# A nanobody against a bZIP transcription factor

The target, a bZIP transcription factor from Prochlorococcus marinus: MKESVVEINEELSCVGQSLRAVAANLSDIKSNIKPGNWRAFLKSGAINCSERFAIDLVSAYTNWLGGSDIDDNMLASLTPRSLALMGSKGVTDKERQKVFEAVENGERMTEATVRTLVKGKKKKANKVSQKSESEKIKSLKEKIETYKKVINNLQDENKKLSKLLSNREKIDSLV

The starting nanobody, numbered sequentially along its chain: DVQLQASGGGSVQAGGSLRLSCVASQNISSFHEIGWYRQVPGSQRERVALIWNGKIEYAGSVEGRFTISRDNAKNSIYLQMNNLKPEDSAVYYCRALLRRLYWGQGTQVTVSS

Folding the sequences together gives this model.
């Protein structure tokens, strides 16, 4: 089984330190796909991720994330769609830095907030009622809690794997 | 789990050359990104040269003078630095991306005028 496909499937439930590697693996896979066939490949089910997830990460990787030294914890604070927006036409390192600073200051980073920071767009007239905004905030908080649980589970799994590797190395040294 | 060991730094007169080496603890053929970065005290680390996405990219300030290369058989990454200038003085770091981002220890390059 090809290592990059396996890595993508194992890491797609992960946000954070592995997201950079997933974006790179998806980009490598796309580079081996005949032009025009990328979406069909994604729809085939060959990799365990949504089409939007893959398209957004490849876009982000290709346009700015590849070769960047952005901190993994910072990367974990942003959605694939937000990451793709940060590589949109006209977005430079200066605009991306605005997003990084907002995250460091503890601001909640929605797609709309990221778009405003990188594009400088004025806030449009709000058609959504206060009750509707409260429901959106609740939904986002629930999603954040889900991601935190996934991250914690993956961190626990990494600790288990590291311990198993250490134990195997110790056993190997006795033989 | 990936170890990167950089070497080859030193002092040289302006116009001179140096070759930096970085040896990885495992096979580098599967790495997504392989490159060199540098840092002057008090400044952010900056990209110098990077192999990624099927291409090689250089910082504008070093293009034409520096050459990145790799030797998969030796698990090694190189930076040939020619026509060195005082502004090239920095600590140079090798960098690789596989399952996550890995950095080597720095090697000091000092170019005297």
């Amino acid at each position: 089984m090809k290592e990059s496909v396996v890595e993508i499937n194992e890491e797609l439930s992960c946000v954070g330190q592995s997201l950079r590697a997933v974006a790179a693996n998806l980009s490598d896979i796309k580079s081996n796909i005949k032009p025009g066939n990328w979406r069909a490949f994604l729809k085939s089910g060959a990799i365990n991720c949504s089409e939007r997830f893959a398209i957004d990460l490849v876009s982000a990787y290709t346009n700015w994330l590849g070769g960047s030294d952005i901190d993994d914890n910072m990367l974990a604070s942003l959605t694939p769609r937000s990451l793709a927006l940060m590589g949109s036409k006209g977005v430079t390192d200066k605009e991306r830095q605005k997003v990084f600073e907002a995250v460091e200051n503890g601001e909640r980073m929605t797609e709309a907030t990221v778009r405003t920071l990188v594009k400088g767009k004025k806030k449009k007239a709000n058609k959504v009622s206060q009750k509707s905004e409260s429901e959106k905030i609740k939904s986002l908080k629930e999603k954040i809690e889900t991601y935190k649980k996934v991250i914690n589970n993956l961190q626990d799994e990494n600790k288990k794997l590291s311990k198993l590797l250490s134990n195997r190395e110790k056993i190997d040294s006795l033989v | 789990d990936v170890q990167l060991q950089a070497s080859g730094g030193g002092s040289v007169q302006a116009g001179g050359s140096l070759r930096l080496s970085c040896v990885a603890s495992q096979n580098i053929s599967s790495f997504h990104e392989i490159g060199w970065y540098r840092q002057v005290p008090g400044s952010q680390r900056e990209r110098v040269a990077l192999i990624w996405n099927g291409k090689i990219e250089y910082a504008g300030s070093v293009e034409g003078r520096f050459t990145i290369s790799r030797d998969n058989a030796k698990n090694s990454i190189y930076l040939q630095m020619n026509n060195l200038k005082p502004e090239d003085s920095a600590v140079y770091y090798c960098r690789a991306l596989l399952r996550r981002l890995y950095w080597g220890q720095g090697t000091q390059v000092t170019v005297s005028s």

All structures and binding outcomes here were computed, not measured.

## The loops facing the target's Tyr61 and Arg20

The first design changed the nanobody's glutamate 33 to tyrosine and leucine 101 to isoleucine. Glu33 had hydrogen-bonded to the target's Tyr61 and Gly67 backbone, while Leu101 lay against target Arg20. The variant was predicted to perform far worse than the starting baseline. No reliable pose emerged, perhaps because a bulky ring could not reproduce glutamate's bonds.

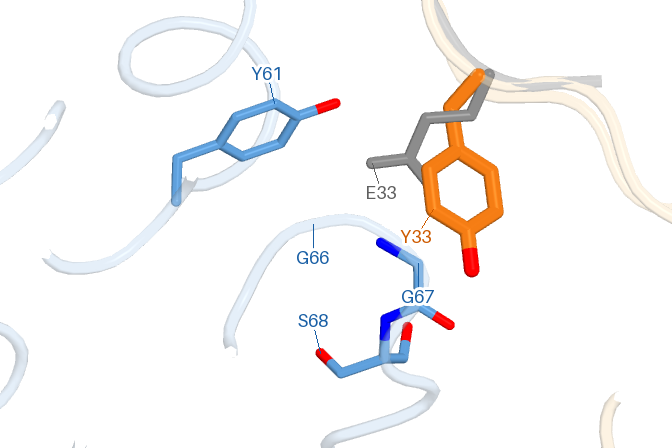
Glutamate 33 (gray) to tyrosine (orange), overlaid on the baseline pose, with target Tyr61 and Gly66 to Ser68 in blue. These views use one predicted model apiece and draw its polar contacts as dashes; the description keeps to bonds found in a majority of the models.

Next came leucine 50 to threonine and tryptophan 52 to asparagine. Leu50 had touched target Gly67, and Trp52 had covered target Tyr61, Thr62 and Gly66. Set against the baseline, this was a much weaker predicted binder. Its placement was uncertain, and the smaller, polar pair probably gave up useful packing.

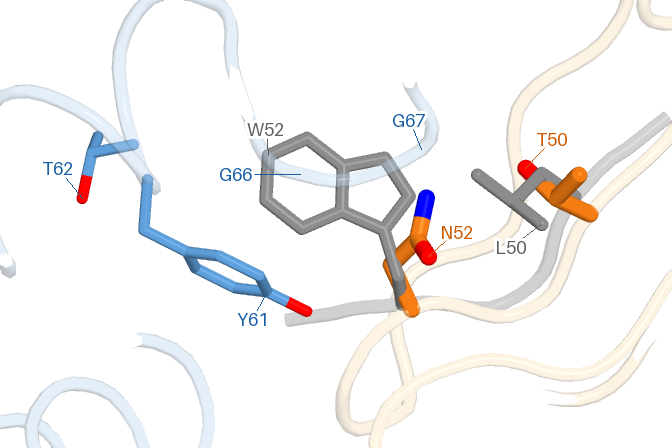
Leucine 50 to threonine and tryptophan 52 to asparagine, overlaid on the baseline pose beside target Tyr61, Thr62, Gly66 and Gly67.

Glutamate 33 to tyrosine returned, alongside arginine 99 to leucine and leucine 101 to tyrosine. Glu33 and Leu101 had the contacts already described, and Arg99 had grazed target Gln17 and Ala21. By the model's reckoning, binding was far weaker. Without a dependable pose, the repeated loss of Glu33 was only a suspect.

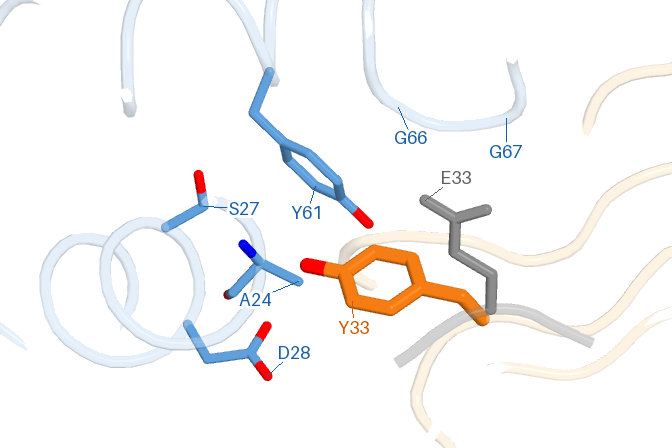
Glutamate 33 to tyrosine, overlaid on the baseline pose near target Asp28, Tyr61 and Gly67.

Another design changed leucine 97 to proline and leucine 98 to phenylalanine. Leu97 had rested on target Arg20, while Leu98 scarcely reached target Ala21. Relative to the baseline, the pair greatly weakened the predicted association. The model found no convincing arrangement, possibly because proline's rigid backbone distorted CDR3, the third binding loop.

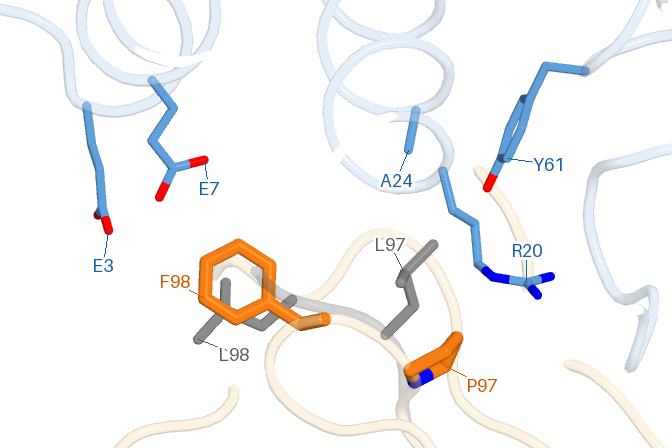
Leucine 97 to proline and leucine 98 to phenylalanine, overlaid on the baseline pose near target Arg20, Ala24 and Tyr61.

Leucine 98 to glycine, on its own, removed the side chain that brushed target Ala21. This variant performed better in the prediction and became the baseline. The pose shifted: the Gly98 backbone hydrogen-bonded to target Asn25, Trp52 bonded to target Tyr61, and Arg47 met target Asp69, although His32 and Tyr37 each lost a bond. Glycine's flexibility may have let the loop resettle.

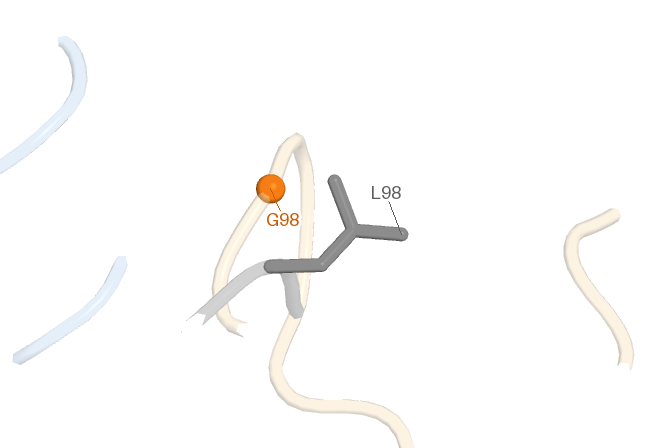
Leucine 98 to glycine, with no target residue near enough to draw.

## Around the target's Gly66 and Gly67

The following design combined tryptophan 52 to leucine with leucine 101 to asparagine. Besides bonding to target Tyr61, Trp52 had covered target Gly66 and Gly67, while Leu101 now sat against target Gln17. Compared with the new baseline, the variant was a far weaker predicted binder. No clear pose formed. Glycines leave their backbone exposed, and leucine may have covered it less well than a flat ring.

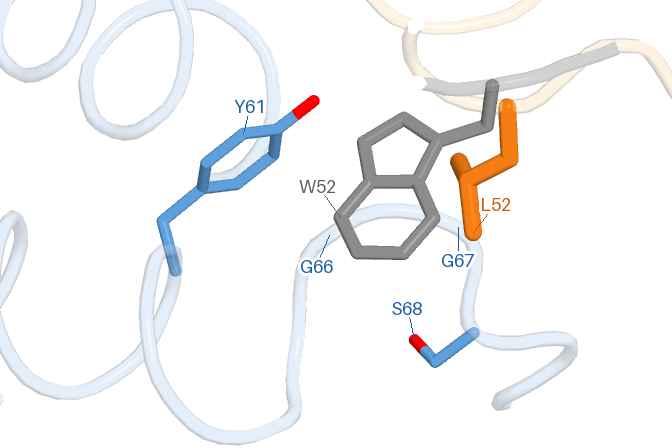
Tryptophan 52 to leucine, overlaid on the baseline pose beside target Tyr61 and Gly66 to Ser68.

Glutamate 33 to aspartate was then paired with leucine 101 to isoleucine. Glu33 had still bonded to target Tyr61 and Gly67, and Leu101 had touched target Gln17. The model judged this a much weaker binder and could not place it reliably. Aspartate kept the charge but perhaps lacked the reach, though isoleucine could also have been responsible.

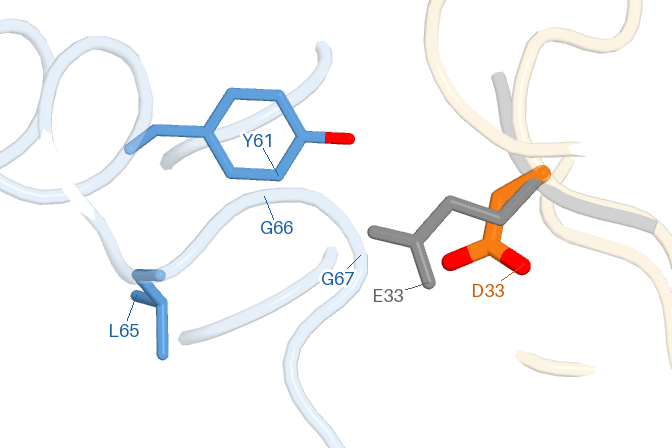
Glutamate 33 to aspartate, overlaid on the baseline pose near target Tyr61 and Leu65 to Gly67.

Tryptophan 52 to methionine, alone, replaced the ring contacting target Tyr61, Gly66 and Gly67 with a flexible chain. It sharply weakened the computed association relative to the baseline. Met52 only skimmed target Gly67, and the shifted nanobody lost Leu50's packing there and Gly98's bond to target Asn25. The ring had apparently steadied that pose.

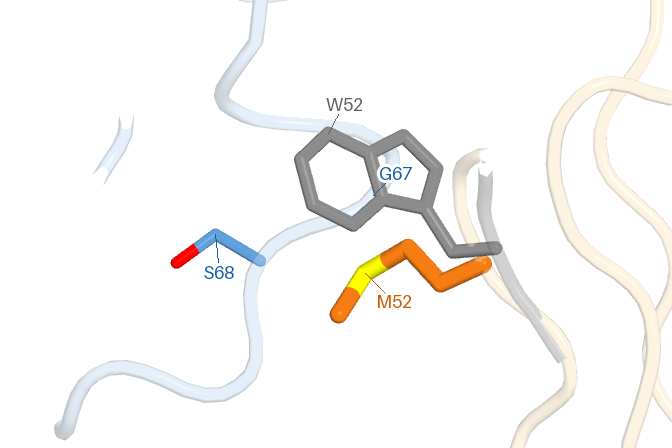
Tryptophan 52 to methionine near target Gly67 and Ser68, with the baseline overlaid on the new pose.

The next design combined tryptophan 52 to methionine, glycine 98 to tyrosine and leucine 101 to glutamine. The old residues had contacted the target's Tyr61 patch, Asn25 and Gln17, respectively. Against the target, this variant was predicted to outperform the baseline, and all three changes were carried forward.

In a shifted pose, Gln101 hydrogen-bonded to the backbone of target Asp69 and Ile70, Met52 lay against target Tyr61 and Gly66, and Tyr98 grazed target Ala21. The nanobody's framework joined in, with Arg45 forming a salt bridge to target Asp69 and Tyr37 contacting target Gly67 and Asp69. Glutamine's amide suits exposed backbone and may have anchored a pose that accommodated methionine, but its contribution was not isolated.

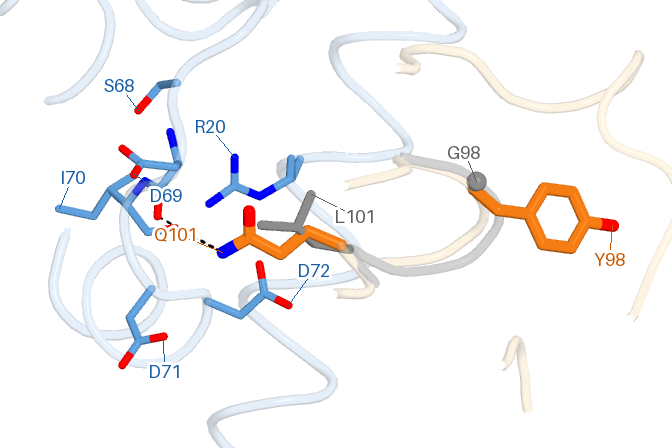
Leucine 101 to glutamine and glycine 98 to tyrosine, with target Arg20 and Ser68 to Asp72, and the baseline overlaid on the new pose.

## CDR1 and the surfaces around target Gln17 and Tyr61

Isoleucine 28 to valine trimmed a CDR1 residue that had no lasting target contact. Set against the baseline, it was an equivalent predicted binder and was not kept. Valine made no steady contact either, which probably explained the indifference.

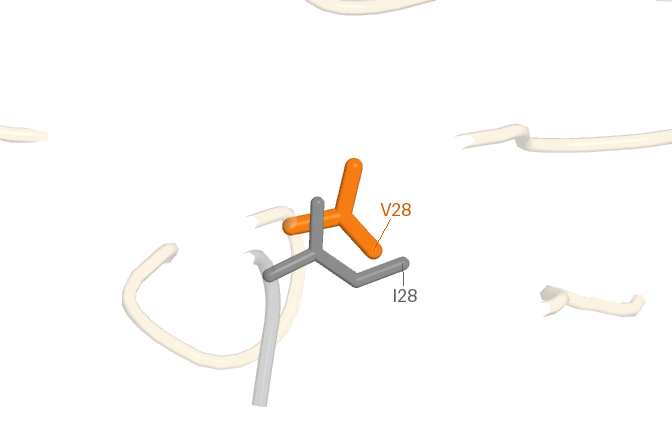
Isoleucine 28 to valine, with no target residue close enough to show.

Then came phenylalanine 31 to leucine and arginine 100 to phenylalanine. Phe31 had lacked a stable target contact, while Arg100 had leaned on target Gln17. By the model's reckoning this was a stronger binder, and it became the baseline. Phe100 spread across target Gly16, Gln17, Ser18 and Asp72, and Arg47 gained a bond to the target's Gly66 backbone. Leu31 made no steady contact, so the ring's broader packing seemed the likelier cause, although neither change was tested alone.

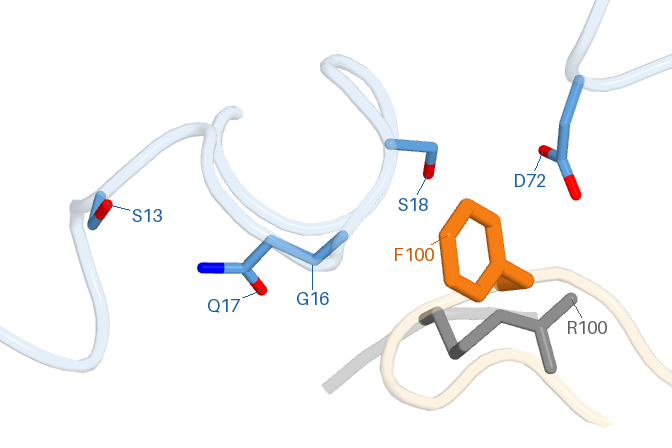
Arginine 100 to phenylalanine beside target Gly16, Gln17, Ser18 and Asp72.

Histidine 32 to tyrosine, methionine 52 to arginine and glutamine 101 to leucine followed. His32 had touched target Ala21, Ala24 and Asn25, Met52 had covered target Tyr61 and Gly66, and Gln101 had bonded to target Arg20, Asp69, Ile70 and Asp72. Together, the changes greatly weakened the modelled association, leaving no trustworthy pose. Leucine cannot make glutamine's side-chain bonds, though added bulk at 32 or charge at 52 may also have hurt.

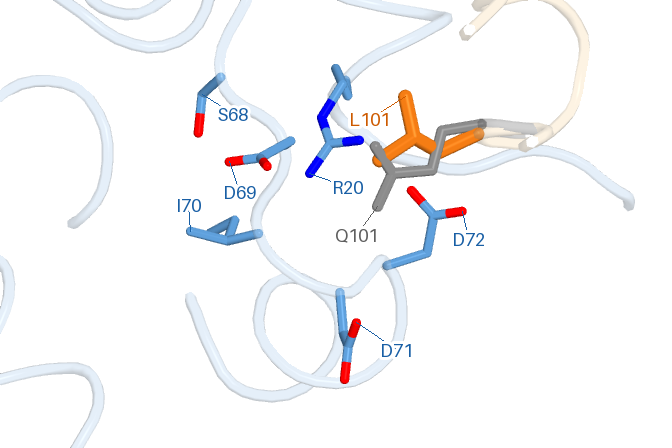
Glutamine 101 to leucine, overlaid on the baseline pose near target Arg20 and Ser68 to Asp72.

Another design changed leucine 50 to alanine, asparagine 53 to alanine and phenylalanine 100 to tryptophan. Leu50 had lightly touched target Gly67, Asn53 had brushed target Ser27 and Tyr61, and Phe100 had covered the target's Gln17 patch. The variant was predicted to perform far worse than the baseline. Its pose was unresolved. Tryptophan may have been too large, or the alanines may have removed support for CDR2.

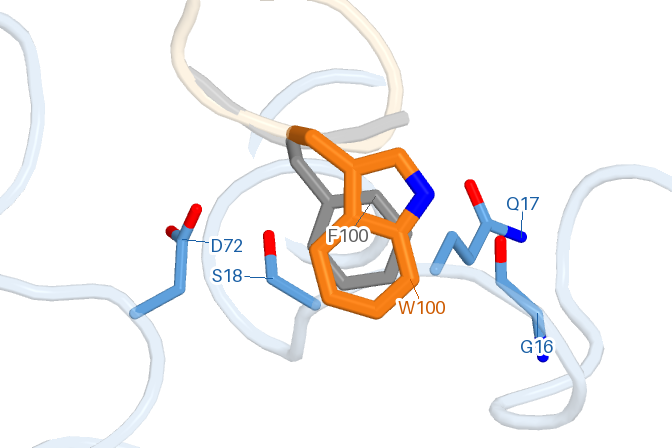
Phenylalanine 100 to tryptophan, overlaid on the baseline pose beside target Gly16 to Ser18 and Asp72.

## CDR3 beside the target's Arg20

Leucine 97 to tyrosine and phenylalanine 100 to tyrosine altered the residues resting on the target's Arg20 and Gln17 patch. Beside the baseline, this was a weaker predicted binder. Tyr97 kept the Arg20 contact and bonded to the target's Ala21 backbone, but Tyr100 retained only target Gln17, and Arg99 lost its hold on target Gln17 and Ser18. The new bond apparently could not offset those losses.

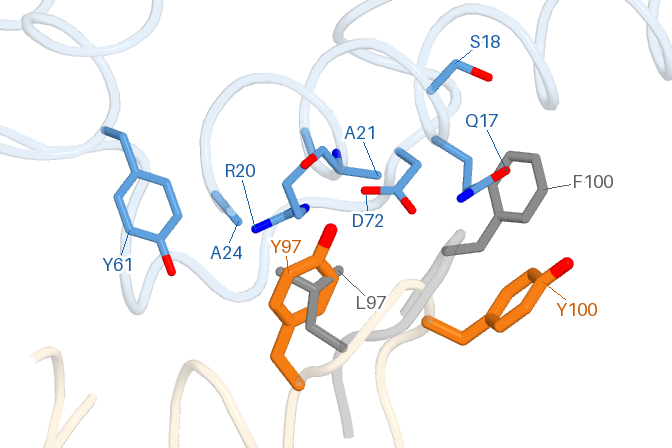
Leucine 97 to tyrosine and phenylalanine 100 to tyrosine, with target Gln17, Ser18, Arg20, Ala21 and Asp72.

Arginine 95 to asparagine replaced a residue that had bonded to the target's Ser68 backbone while sitting near the like charge of target Arg20. The model rated it a far weaker binder than the baseline. Asn95 made no steady contact, Phe100 left target Asp72, and Gln101 lost its bond to target Asp69. Arginine's reach seemed to matter more than any repulsion.

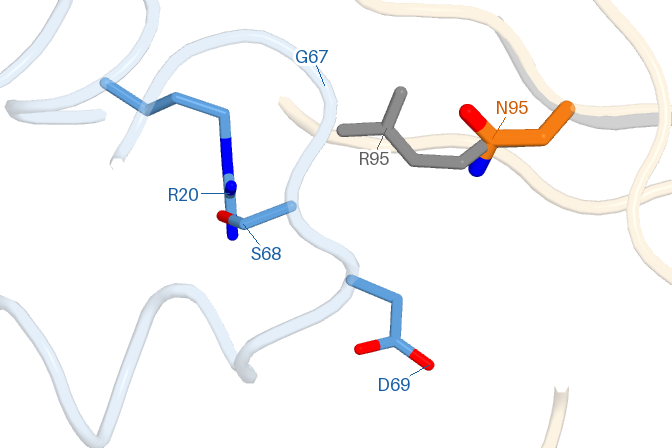
Arginine 95 to asparagine, with target Arg20 and Gly67 to Asp69.

Arginine 95 to tryptophan put a large ring in place of the same partner of target Ser68. Relative to the baseline, it severely weakened the predicted association. Trp95 found no lasting contact, and the pose moved, breaking Arg45's salt bridge and the bonds from Tyr37 and Arg47 to the target's backbone. Bulk, it appeared, could not replace a long, flexible hydrogen-bond donor.

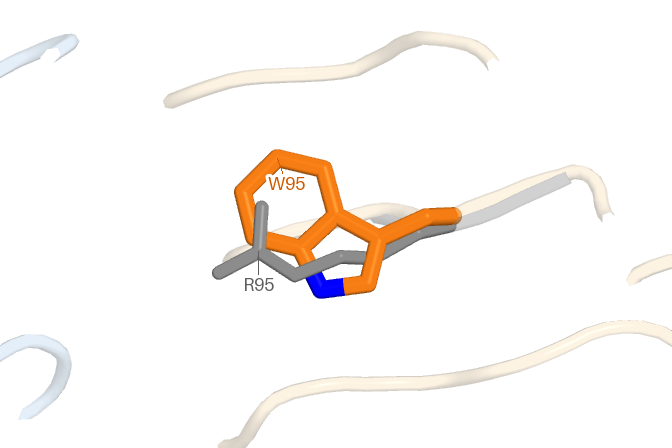
Arginine 95 to tryptophan, with the baseline overlaid on the new pose and no target residue near enough to draw.

Leucine 97 to phenylalanine came with tyrosine 98 to phenylalanine. Leu97 had pressed against target Arg20, and Tyr98 had grazed target Ala21. In the prediction, the variant performed far worse than the baseline. Phe97 touched both target residues and Phe98 remained peripheral, but Arg99 again lost target Gln17 and Ser18. Both designs with a ring at 97 shared that loss, suggesting that bulk there displaced the neighboring stretch of loop.

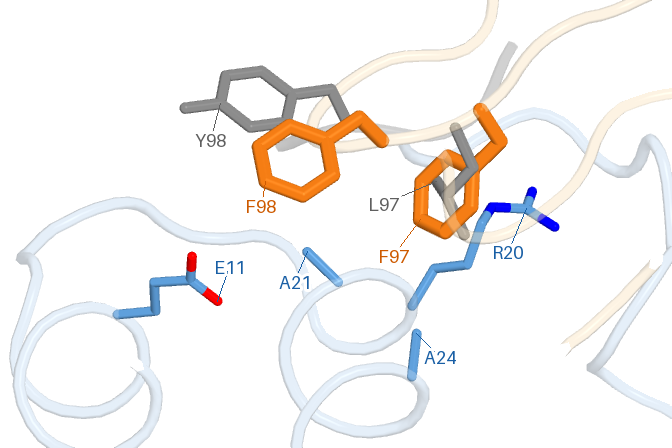
Leucine 97 to phenylalanine and tyrosine 98 to phenylalanine, with target Arg20, Ala21 and Ala24.

## The whole interface

The best design carried phenylalanine 31 to leucine, tryptophan 52 to methionine, leucine 98 to tyrosine, arginine 100 to phenylalanine and leucine 101 to glutamine. It was predicted to bind far better than the start, with a confidently modelled interface.

Its sequence: DVQLQASGGGSVQAGGSLRLSCVASQNISSLHEIGWYRQVPGSQRERVALIMNGKIEYAGSVEGRFTISRDNAKNSIYLQMNNLKPEDSAVYYCRALYRFQYWGQGTQVTVSS

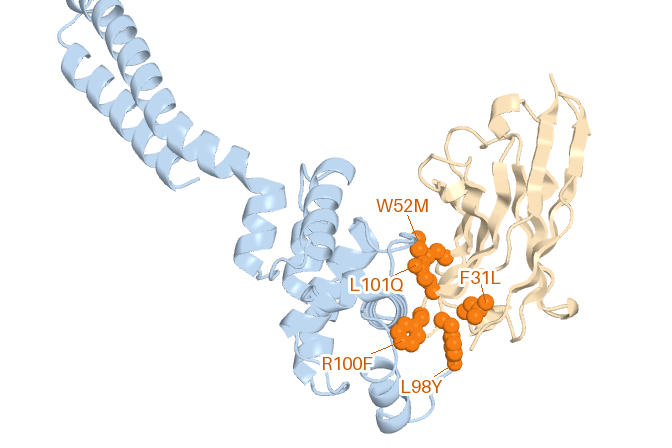
The final complex, with the target pale blue, the nanobody pale orange and the changed side chains as orange spheres.

The predictions favored a binder that offered hydrogen bonds to the target's loop backbone from Gly66 to Ile70, through Glu33, Tyr37, Arg47, Arg95 and Gln101, with Arg45 pairing with target Asp69. Around the target's Gly16 to Asn25, they favored His32, an aliphatic Leu97, a plain aromatic ring at 100 and an undisturbed backbone at 99. Position 52 did best with a sizable hydrophobic side chain, though methionine served only alongside Tyr98 and Gln101.

They argued most directly against replacing the nanobody's Arg95. With less certainty, since the changes came in groups, they also disfavored shortening or enlarging Glu33, putting proline or an aromatic residue at 97, and enlarging Phe100.